# A nanobody against an MSMEG_0570 family protein

The starting design was a nanobody of 119 residues that rested all three of its binding loops, CDR1 to CDR3, on an MSMEG_0570 family protein from Actinomycetes.

Target sequence: MPEMTFVVRWPDGATQNCYSPSLVMHDHLRAGDDYSVADFCQRCTTALREAAERVRAKYGFACTSAAATIDEITGTAQRFESDARVHIVDMYPPLPATPNSQAAS

Starting design: EVQLVESGGGLVQPGGSLTLSCAASGFTFSIYAMAWYRQAPGKKRELVAGIFIKGPPHYMDSVKGRFTISRDNAKNSVYLQMNSLRAEDTAVYYCATDDPDYYSDDLVWGQGTLVTVSS

This is the structural model for those sequences.
């Protein structure tokens, strides 16, 4: 399972490294974008629950680290106003290239 | 091209030990979950153990306390230490990971290594 990290900057300037067991975070967040704290939490919760289910469906067991990431994000978010801004600093790895760009070189 | 090559299988007596190895190439090993599966004759392939880049490894109930999965990212390898082996552990053991190209639902498999537990 390709796993990923994403780095966010909270409204106070602090950065946080976050883990996901799946690239599905790319369906919900974009590196370089800003989101309100409330919107960020909703996107992360939805995405991390989807990521955990993909692991369960594919391998047959639960990834407890996805739930841990949800707890870390929602816990930190409580320190800020719901309309304050969260910035997505980085998402690694990036999504693979499109099917027609499958390079031989 | 993704390649997974298992080794270390063989014939062993009940109560014995074996270490299985899986050498991986063709993808960025350090960001992929790895798993061991096994398939006994006439049975469905079943998950034995899984290891993520973060968090504790997972084991099927019947192997907990006897088997240990580990990984070495510097060697692009995953291991299965099998102790206190029993006849019911006889199977072909497969290393597996996700397809690295996209949001594929498929796993990529090695060719397997046979473990036979018999007196």
């Amino acid at each position: 399972m390709p796993e990923m990290t994403f780095v966010v900057r909270w409204p106070d300037g602090a950065t946080q490294n976050c883990y996901s067991p799946s690239l599905v975070m790319h369906d919900h967040l974009r590196a370089g974008d800003d989101y309100s704290v409330a919107d960020f939490c909703q996107r992360c919760t939805t995405a991390l629950r989807e990521a955990a289910e993909r692991v369960r469906a594919k391998y047959g067991f639960a990834c407890t680290s996805a739930a841990a990431t949800i707890d870390e994000i929602t816990g930190t978010a409580q320190r800020f106003e719901s309309d304050a801004r969260v910035h997505i600093v980085d998402m690694y790895p990036p999504l693979p290239a499109t099917p027609n760009s499958q390079a031989a070189s | 091209e993704v390649q997974l090559v298992e080794s270390g299988g063989g014939l062993v007596q009940p109560g014995g030990s074996l270490t299985l190895s899986c050498a991986a190439s063709g993808f960025t090993f350090s960001i992929y979950a790895m798993a061991w599966y096994r398939q006994a004759p006439g049975k469905k392939r079943e998950l034995v153990a899984g290891i993520f880049i973060k968090g504790p490894p997972h084991y099927m109930d019947s192997v907990k306390g006897r088997f240990t999965i580990s990984r070495d990212n510097a060697k692009n390898s995953v291991y299965l230490q099998m102790n206190s082996l029993r006849a019911e552990d006889t199977a072909v053991y497969y290393c597996a990971t996700d397809d690295p190209d996209y949001y594929s639902d498929d796993l990529v498999w090695g060719q397997g290594t046979l473990v036979t537990v018999s007196s």

All structures and outcomes were computed rather than measured, with each change judged from a predicted interface. Numbering runs sequentially along each chain and follows no antibody scheme.

In CDR1, Tyr32 lay against target Met1 and Pro2, while Ile31 touched target Pro93 and paired its backbone with that of target Glu3. CDR2 set Ile53 and Lys54 against target Tyr19, and Phe52 and His58 against target Phe61. From CDR3, Asp98 and Leu107 met target Lys58 and Tyr59. Each candidate carried several binder replacements, made on the best design so far, the current lead.

## CDR2 and the flanking loops

Gly55Leu/His58Ile was predicted to be harmful. In the lead, Gly55 had grazed target Ser65 and His58 had rested on target Phe61. The candidate could not be placed reliably, so its contacts offered no explanation.

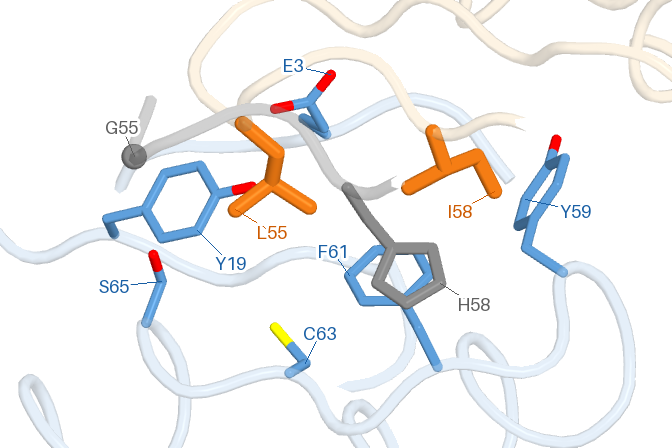
Gly55Leu/His58Ile near target Tyr19, Phe61 and Ser65, with old side chains in gray, new ones in orange and target residues in blue. Each close-up shows one of several predicted models, with close polar atoms joined by dashes; the text goes by what most predictions agree on, which may be fewer bonds.

Lys54Gln/His58Tyr was predicted to be harmless but brought no gain, and the lead stayed. Binder Gln54 still lay on target Tyr19, and binder Tyr58 on target Phe61. Apparently the first contact needed no positive charge, and the second accepted another aromatic ring.

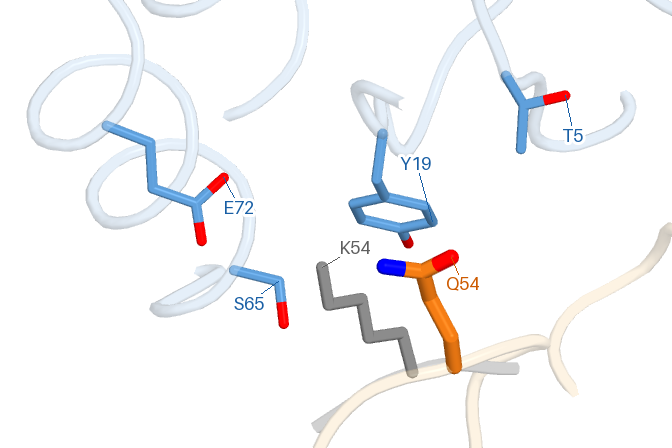
Lys54Gln beside target Thr5, Tyr19, Ser65 and Glu72.

For Tyr32Leu/Lys54Phe/Tyr103Val/Leu107Ser, the predicted effect was severely harmful, and no dependable pose emerged. Binder Tyr103 had lacked a steady partner, but the other three had covered the target's N-terminus, Tyr19, Lys58 and Tyr59. Disturbing several patches together may have been too much.

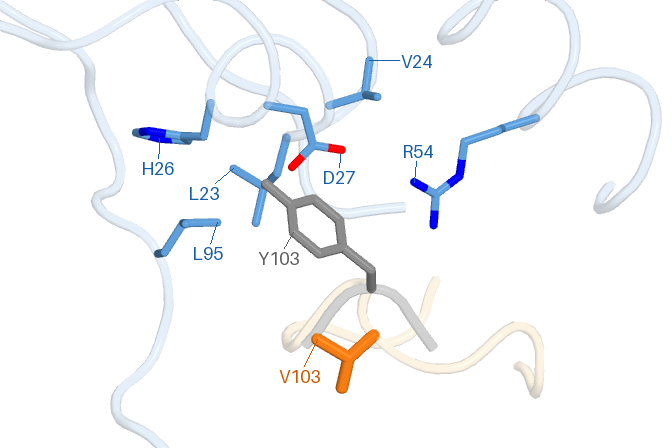
Tyr103Val laid onto the earlier design's pose, near target Leu23, Asp27, Arg54 and Leu95.

Gly55Pro/Asp101Ser came out as harmless in the prediction and was not adopted. Binder Pro55 brushed target Ser65 as glycine had, while binder position 101 exchanged a faint contact with target Gln102 for one with target Met1. Both positions seemed peripheral in this pose.

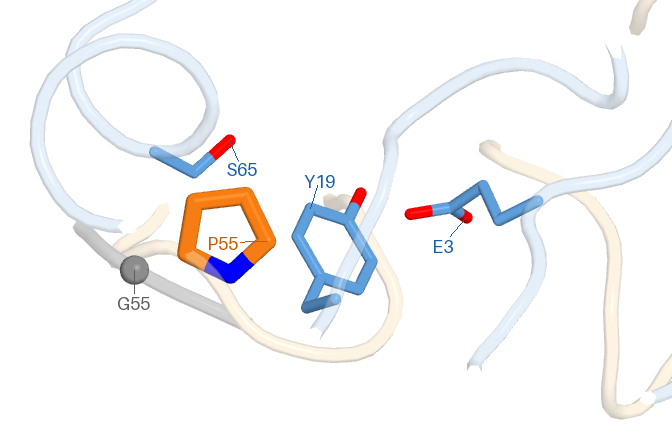
Gly55Pro with target Glu3, Tyr19 and Ser65.

Ile53Arg/Asp105Tyr was predicted to be harmless, leaving the lead unchanged. Binder Arg53 kept the backbone hydrogen bond to target Glu3 but lost the packing against that residue and target Tyr19. In CDR3, Tyr105 settled on target Arg54 and Lys58, which aspartate had scarcely reached. Gain and loss may have cancelled.

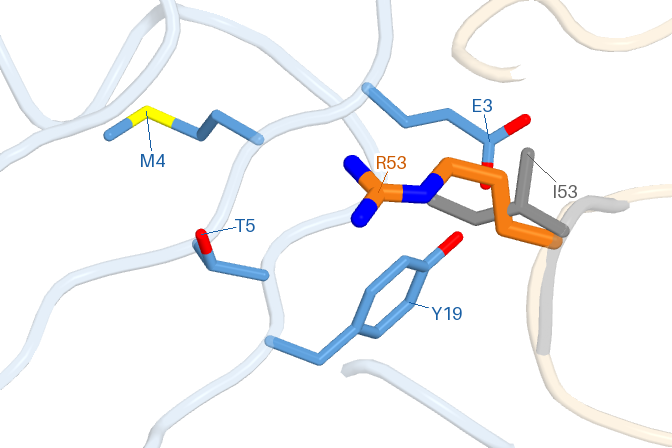
Ile53Arg near target Glu3, Met4, Thr5 and Tyr19.

## Between the target's N-terminus and its Lys58 helix

Tyr32Glu/Thr97Trp/Tyr102Phe/Ser104Gln was predicted to be very harmful, and its placement was uncertain. It put a charge where binder Tyr32 had covered target Met1 and Pro2, and a large ring where binder Thr97 had just reached target Tyr59. Either could have upset the fit, but neither was tested alone.

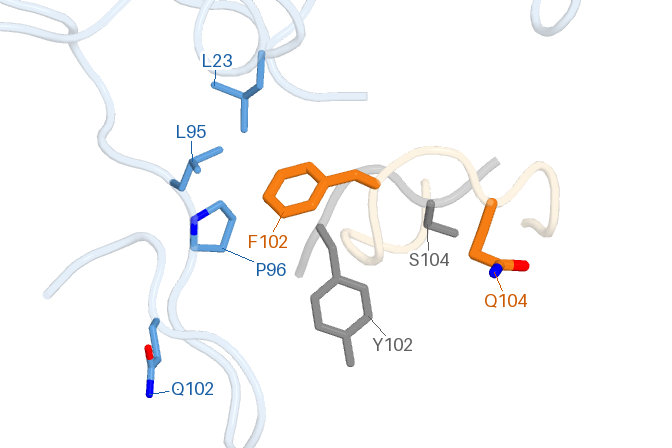
Tyr102Phe/Ser104Gln with target Leu23, Leu95, Pro96 and Gln102.

The prediction for Ile31Asn/Tyr32His/Gly55Ala/Pro100Asp was strongly harmful, with no trustworthy pose. Binder Ile31 and Tyr32 had faced the target's nonpolar Pro93, Met1 and Pro2. More polar side chains plausibly suited that surface less well, although the other replacements could have altered loop shape.

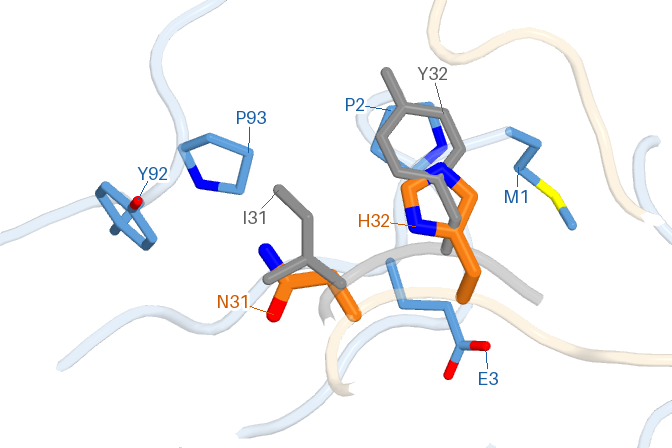
Ile31Asn/Tyr32His near target Met1, Pro2, Glu3 and Pro93.

Asp98Ser/Asp105Gly was predicted to be helpful and became the current lead. Binder Asp98 had formed a salt bridge with target Lys58. Serine gave that up, stayed against target Met1 and added a hydrogen bond to target Tyr59, while binder Gly105 only skimmed the lysine. A small hydroxyl may have fitted here better than a carboxylate, which is costly to strip of water, though glycine's flexibility could also have contributed.

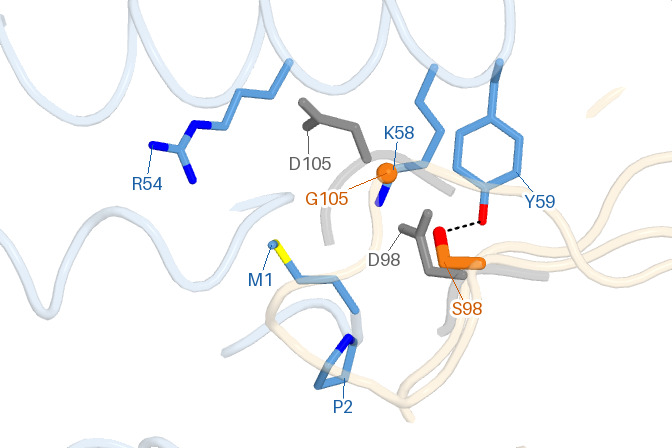
Asp98Ser/Asp105Gly with target Met1, Arg54, Lys58 and Tyr59.

On this lead, Tyr32His/Ile53Arg was predicted to be harmful. Binder His32 held target Pro2 but let go of target Met1, and binder Arg53 held target Glu3 but left target Tyr19. Since the arginine had been tolerated earlier, suspicion fell on the smaller ring at position 32, though the backgrounds differed.

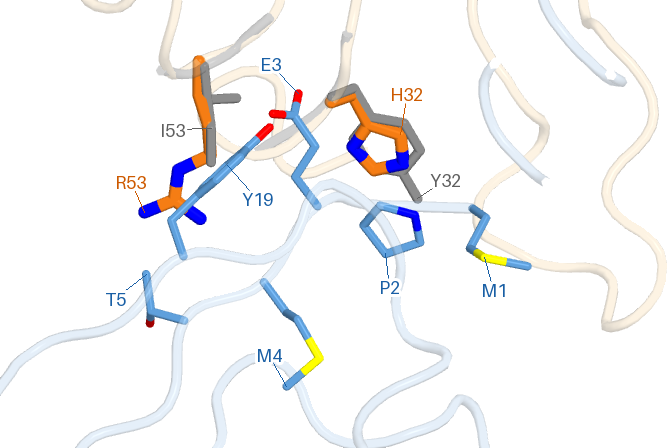
Tyr32His/Ile53Arg beside target Met1, Pro2, Glu3 and Tyr19.

Thr97Phe/Tyr102Ile was markedly harmful by prediction. In the current lead, Tyr102 had come to lie against target Met1, Leu23, Leu95 and Pro96, whereas isoleucine found no lasting contact. Binder Phe97 still only grazed target Tyr59, and binder Ser98 lost a hydrogen bond to that tyrosine. Lost packing and added bulk were both possible causes.

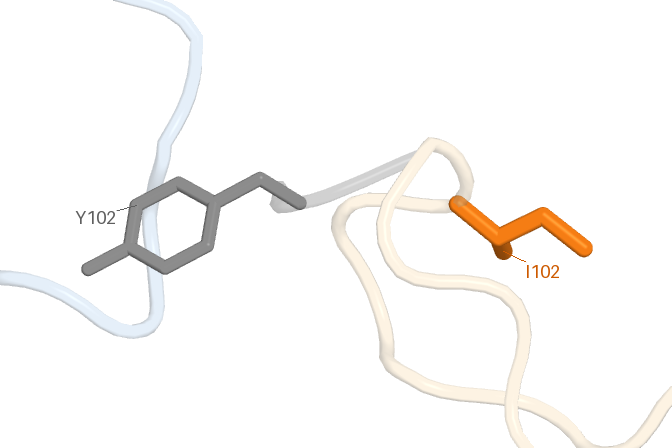
Tyr102Ile with the old binder laid onto the new pose and no target residue close enough to draw.

## Around target Phe61, Tyr59 and Tyr19

Phe52Val/Ile53Leu was predicted to be helpful, and both replacements were carried forward. Binder Phe52 had touched target Glu3, Val55, Phe61 and Cys63, of which valine retained only Phe61. Binder Leu53 kept its hold on target Glu3 and released target Tyr19. The thinner contacts did not explain the gain; perhaps a less bulky CDR2 sat more easily.

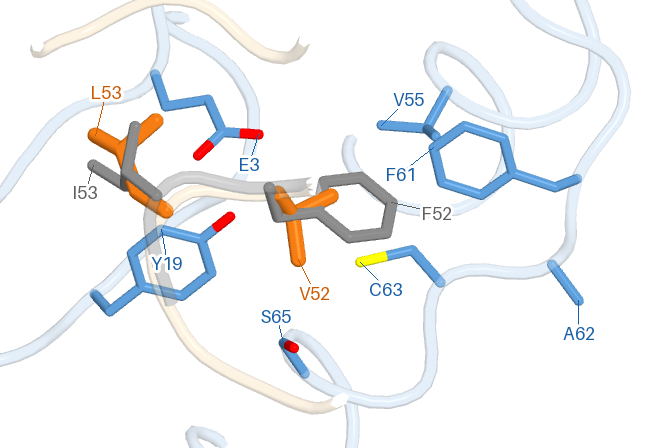
Phe52Val/Ile53Leu among target Glu3, Tyr19, Val55, Phe61 and Cys63.

With Ala35Met/Tyr103Met, the predicted effect was harmful. Binder Met35 met target Tyr59 as alanine had, but the backbones of binder Ala33 and Ser98 lost their hydrogen bonds to it, which suggested crowding. Binder position 103 also moved from target Met1 and Leu95 to target Pro99, so the blame could not be assigned.

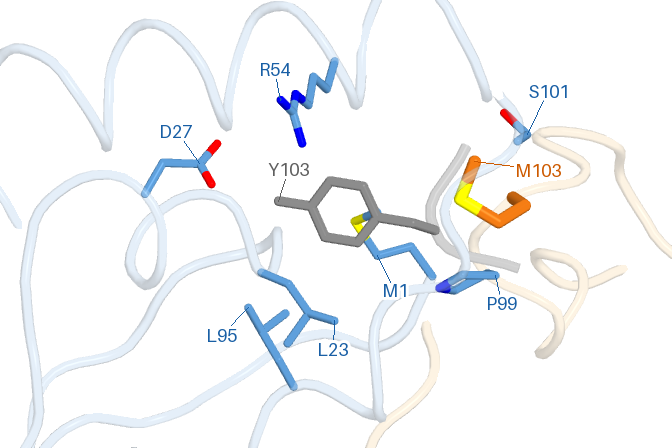
Tyr103Met near target Met1, Leu23, Leu95 and Pro99.

Leu53Tyr/Tyr102Ile was predicted to be highly harmful. Binder Tyr53 kept target Glu3 and reached target Thr5 and Tyr19, and binder Ile102 lay on target Pro96, whereas tyrosine had by now only brushed target Met1. These added contacts left the result unexplained. Tyr102Ile had appeared in two large setbacks, though never alone.

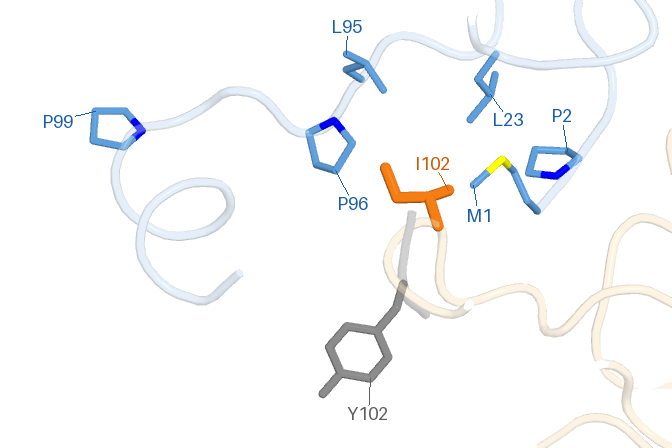
Tyr102Ile with target Met1, Leu23, Leu95 and Pro96.

## The CDR3 tip and the CDR1 edge

Thr28Arg/Pro100Asp/Tyr102Thr/Tyr103Arg was predicted to be helpful and took over as the current lead, in a shifted pose. Binder Arg28 hydrogen-bonded to target Tyr92 and binder Asp100 formed a salt bridge with target Lys58, both from previously idle positions. The backbone of binder Thr102 bonded to the same lysine.

Binder Tyr103 had rested on target Met1 and Leu95. Arginine instead lay along the target helix, over Glu53, Arg54 and Ala57, and paired with its Glu50. Matching the charges of this helix probably helped, but the credit belonged to the four replacements together.

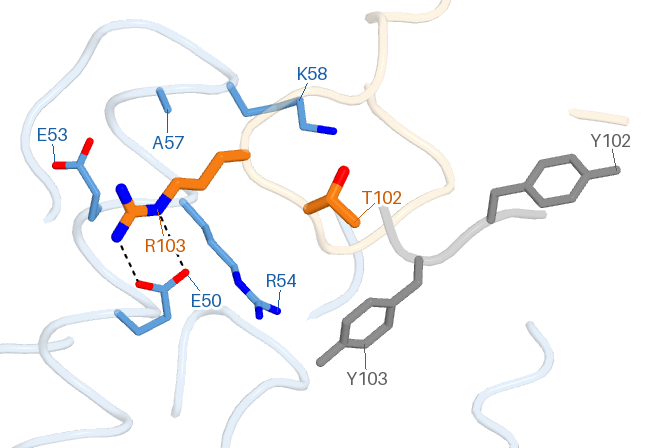
Tyr102Thr/Tyr103Arg by target Glu50, Glu53, Arg54, Ala57 and Lys58, with the old binder laid onto the new pose.

Phe27Ile/Gly55Asn was predicted to be severely harmful. Neither residue at binder position 27 had a steady target contact. Binder Asn55 added hydrogen bonds to target Thr64 and Ser65, while binder Lys54 lost its backbone bond to that serine and binder Ala35 left target Tyr59. The new bonds may have come at the expense of overall seating, or isoleucine may have reshaped CDR1.

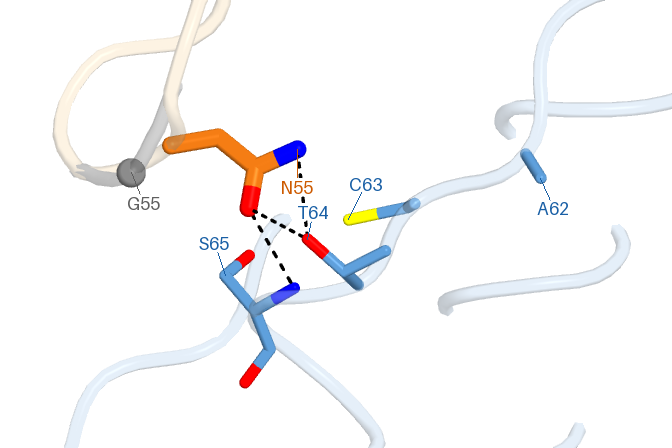
Gly55Asn beside target Ala62, Cys63, Thr64 and Ser65.

Phe27Met/Asp101Ala registered as very harmful in the prediction. Binder position 27 again had no steady partner. Binder Asp101, however, had become central in the shifted pose, with hydrogen bonds to target Ser22 and the backbone of target Leu23 and Val24, plus a salt bridge to target Arg54. Alanine kept none of these. That loss was the likelier cause, and serine had presumably been tolerated earlier because the network had not yet formed.

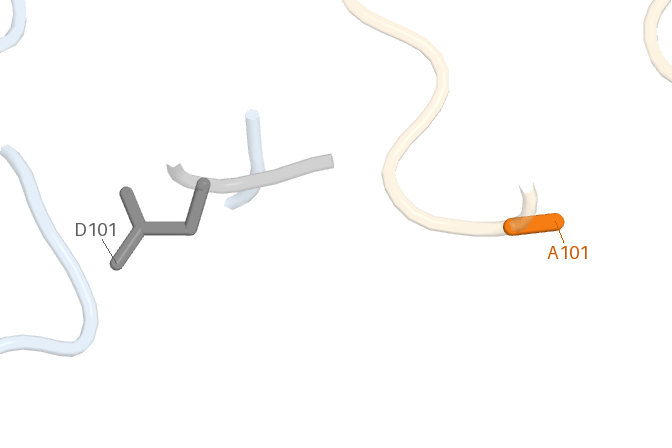
Asp101Ala with the old binder laid onto the new pose and no target residue within drawing range.

Arg28Asp/Ile31Asn was predicted to be harmful. Binder Asp28 lost the hydrogen bond to target Tyr92. Binder Asn31 preserved the backbone pairing with target Glu3 but no longer covered target Pro93. Short polar side chains seemed to loosen this edge, in shares that could not be separated.

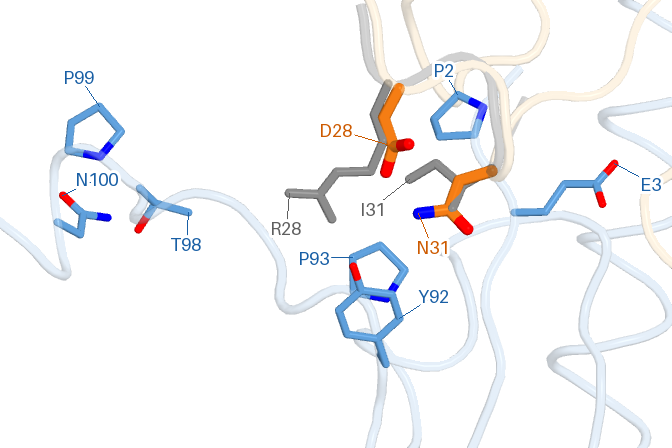
Arg28Asp/Ile31Asn near target Pro2, Glu3, Tyr92 and Pro93.

Phe27Leu/Arg28Met/Tyr32Trp/Ala33Asn was predicted to be harmless and did not displace the lead. Binder Met28 gave up the bond to target Tyr92, and binder Trp32 only skimmed the target's N-terminus. Binder Asn33 added hydrogen bonds to target Met1, Glu3, Pro21 and Tyr59, while binder Phe29 gained packing on target Pro2, Leu23 and Pro93. CDR1 appeared to have traded one workable arrangement for another.

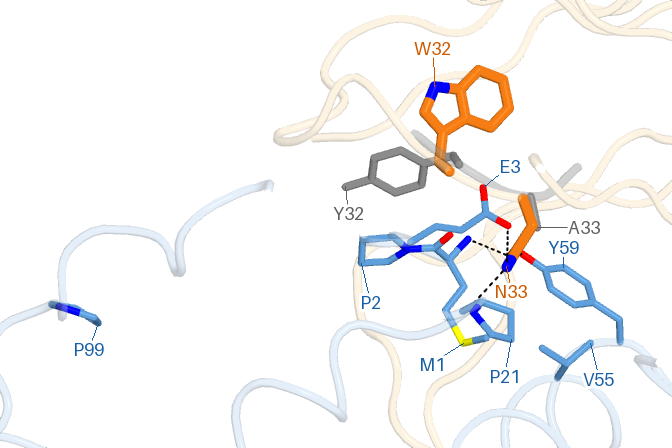
Tyr32Trp/Ala33Asn with target Met1, Pro2, Glu3, Pro21 and Tyr59.

## The interface as a whole

The best design carried Thr28Arg/Phe52Val/Ile53Leu/Asp98Ser/Pro100Asp/Tyr102Thr/Tyr103Arg/Asp105Gly. It was predicted to be far better than the start, with moderate confidence in its modelled interface.

Final design: EVQLVESGGGLVQPGGSLTLSCAASGFRFSIYAMAWYRQAPGKKRELVAGIVLKGPPHYMDSVKGRFTISRDNAKNSVYLQMNSLRAEDTAVYYCATSDDDTRSGDLVWGQGTLVTVSS

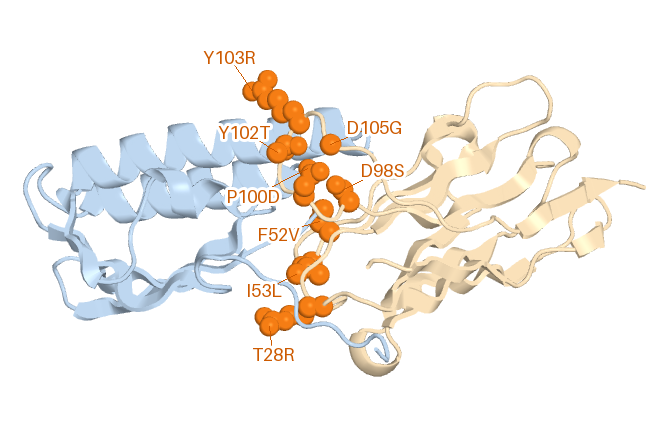
The final complex, with the target in pale blue, the binder in pale orange and side chains that differ from the start as orange spheres.

The predictions favored a binder that held the target's first three residues through backbone hydrogen bonds and matched the charges on its helix. In CDR3, that meant Asp100 facing target Lys58, Arg103 facing target Glu50, and Asp101 engaging target Arg54 and the stretch from Ser22 to Val24. Small binder residues, Ala35, Thr97 and Ser98, suited the space around target Tyr59, with binder Leu107 packed alongside.

In CDR1, they favored a nonpolar Ile31, a large aromatic at position 32 and, less firmly, an Arg28 able to reach target Tyr92. In CDR2, they favored the aliphatic pair Val52 and Leu53, glycine or proline at position 55, and a ring at position 58 against target Phe61.

The predictions argued against bulk at binder positions 35 and 97, asparagine at 31, smaller side chains at 32, isoleucine at 102, and removal of Asp101 once it was engaged. All of these preferences were inferred from combined replacements. Extra contacts alone were a poor guide, since some candidates gained them and fell well behind, while one shed them and advanced.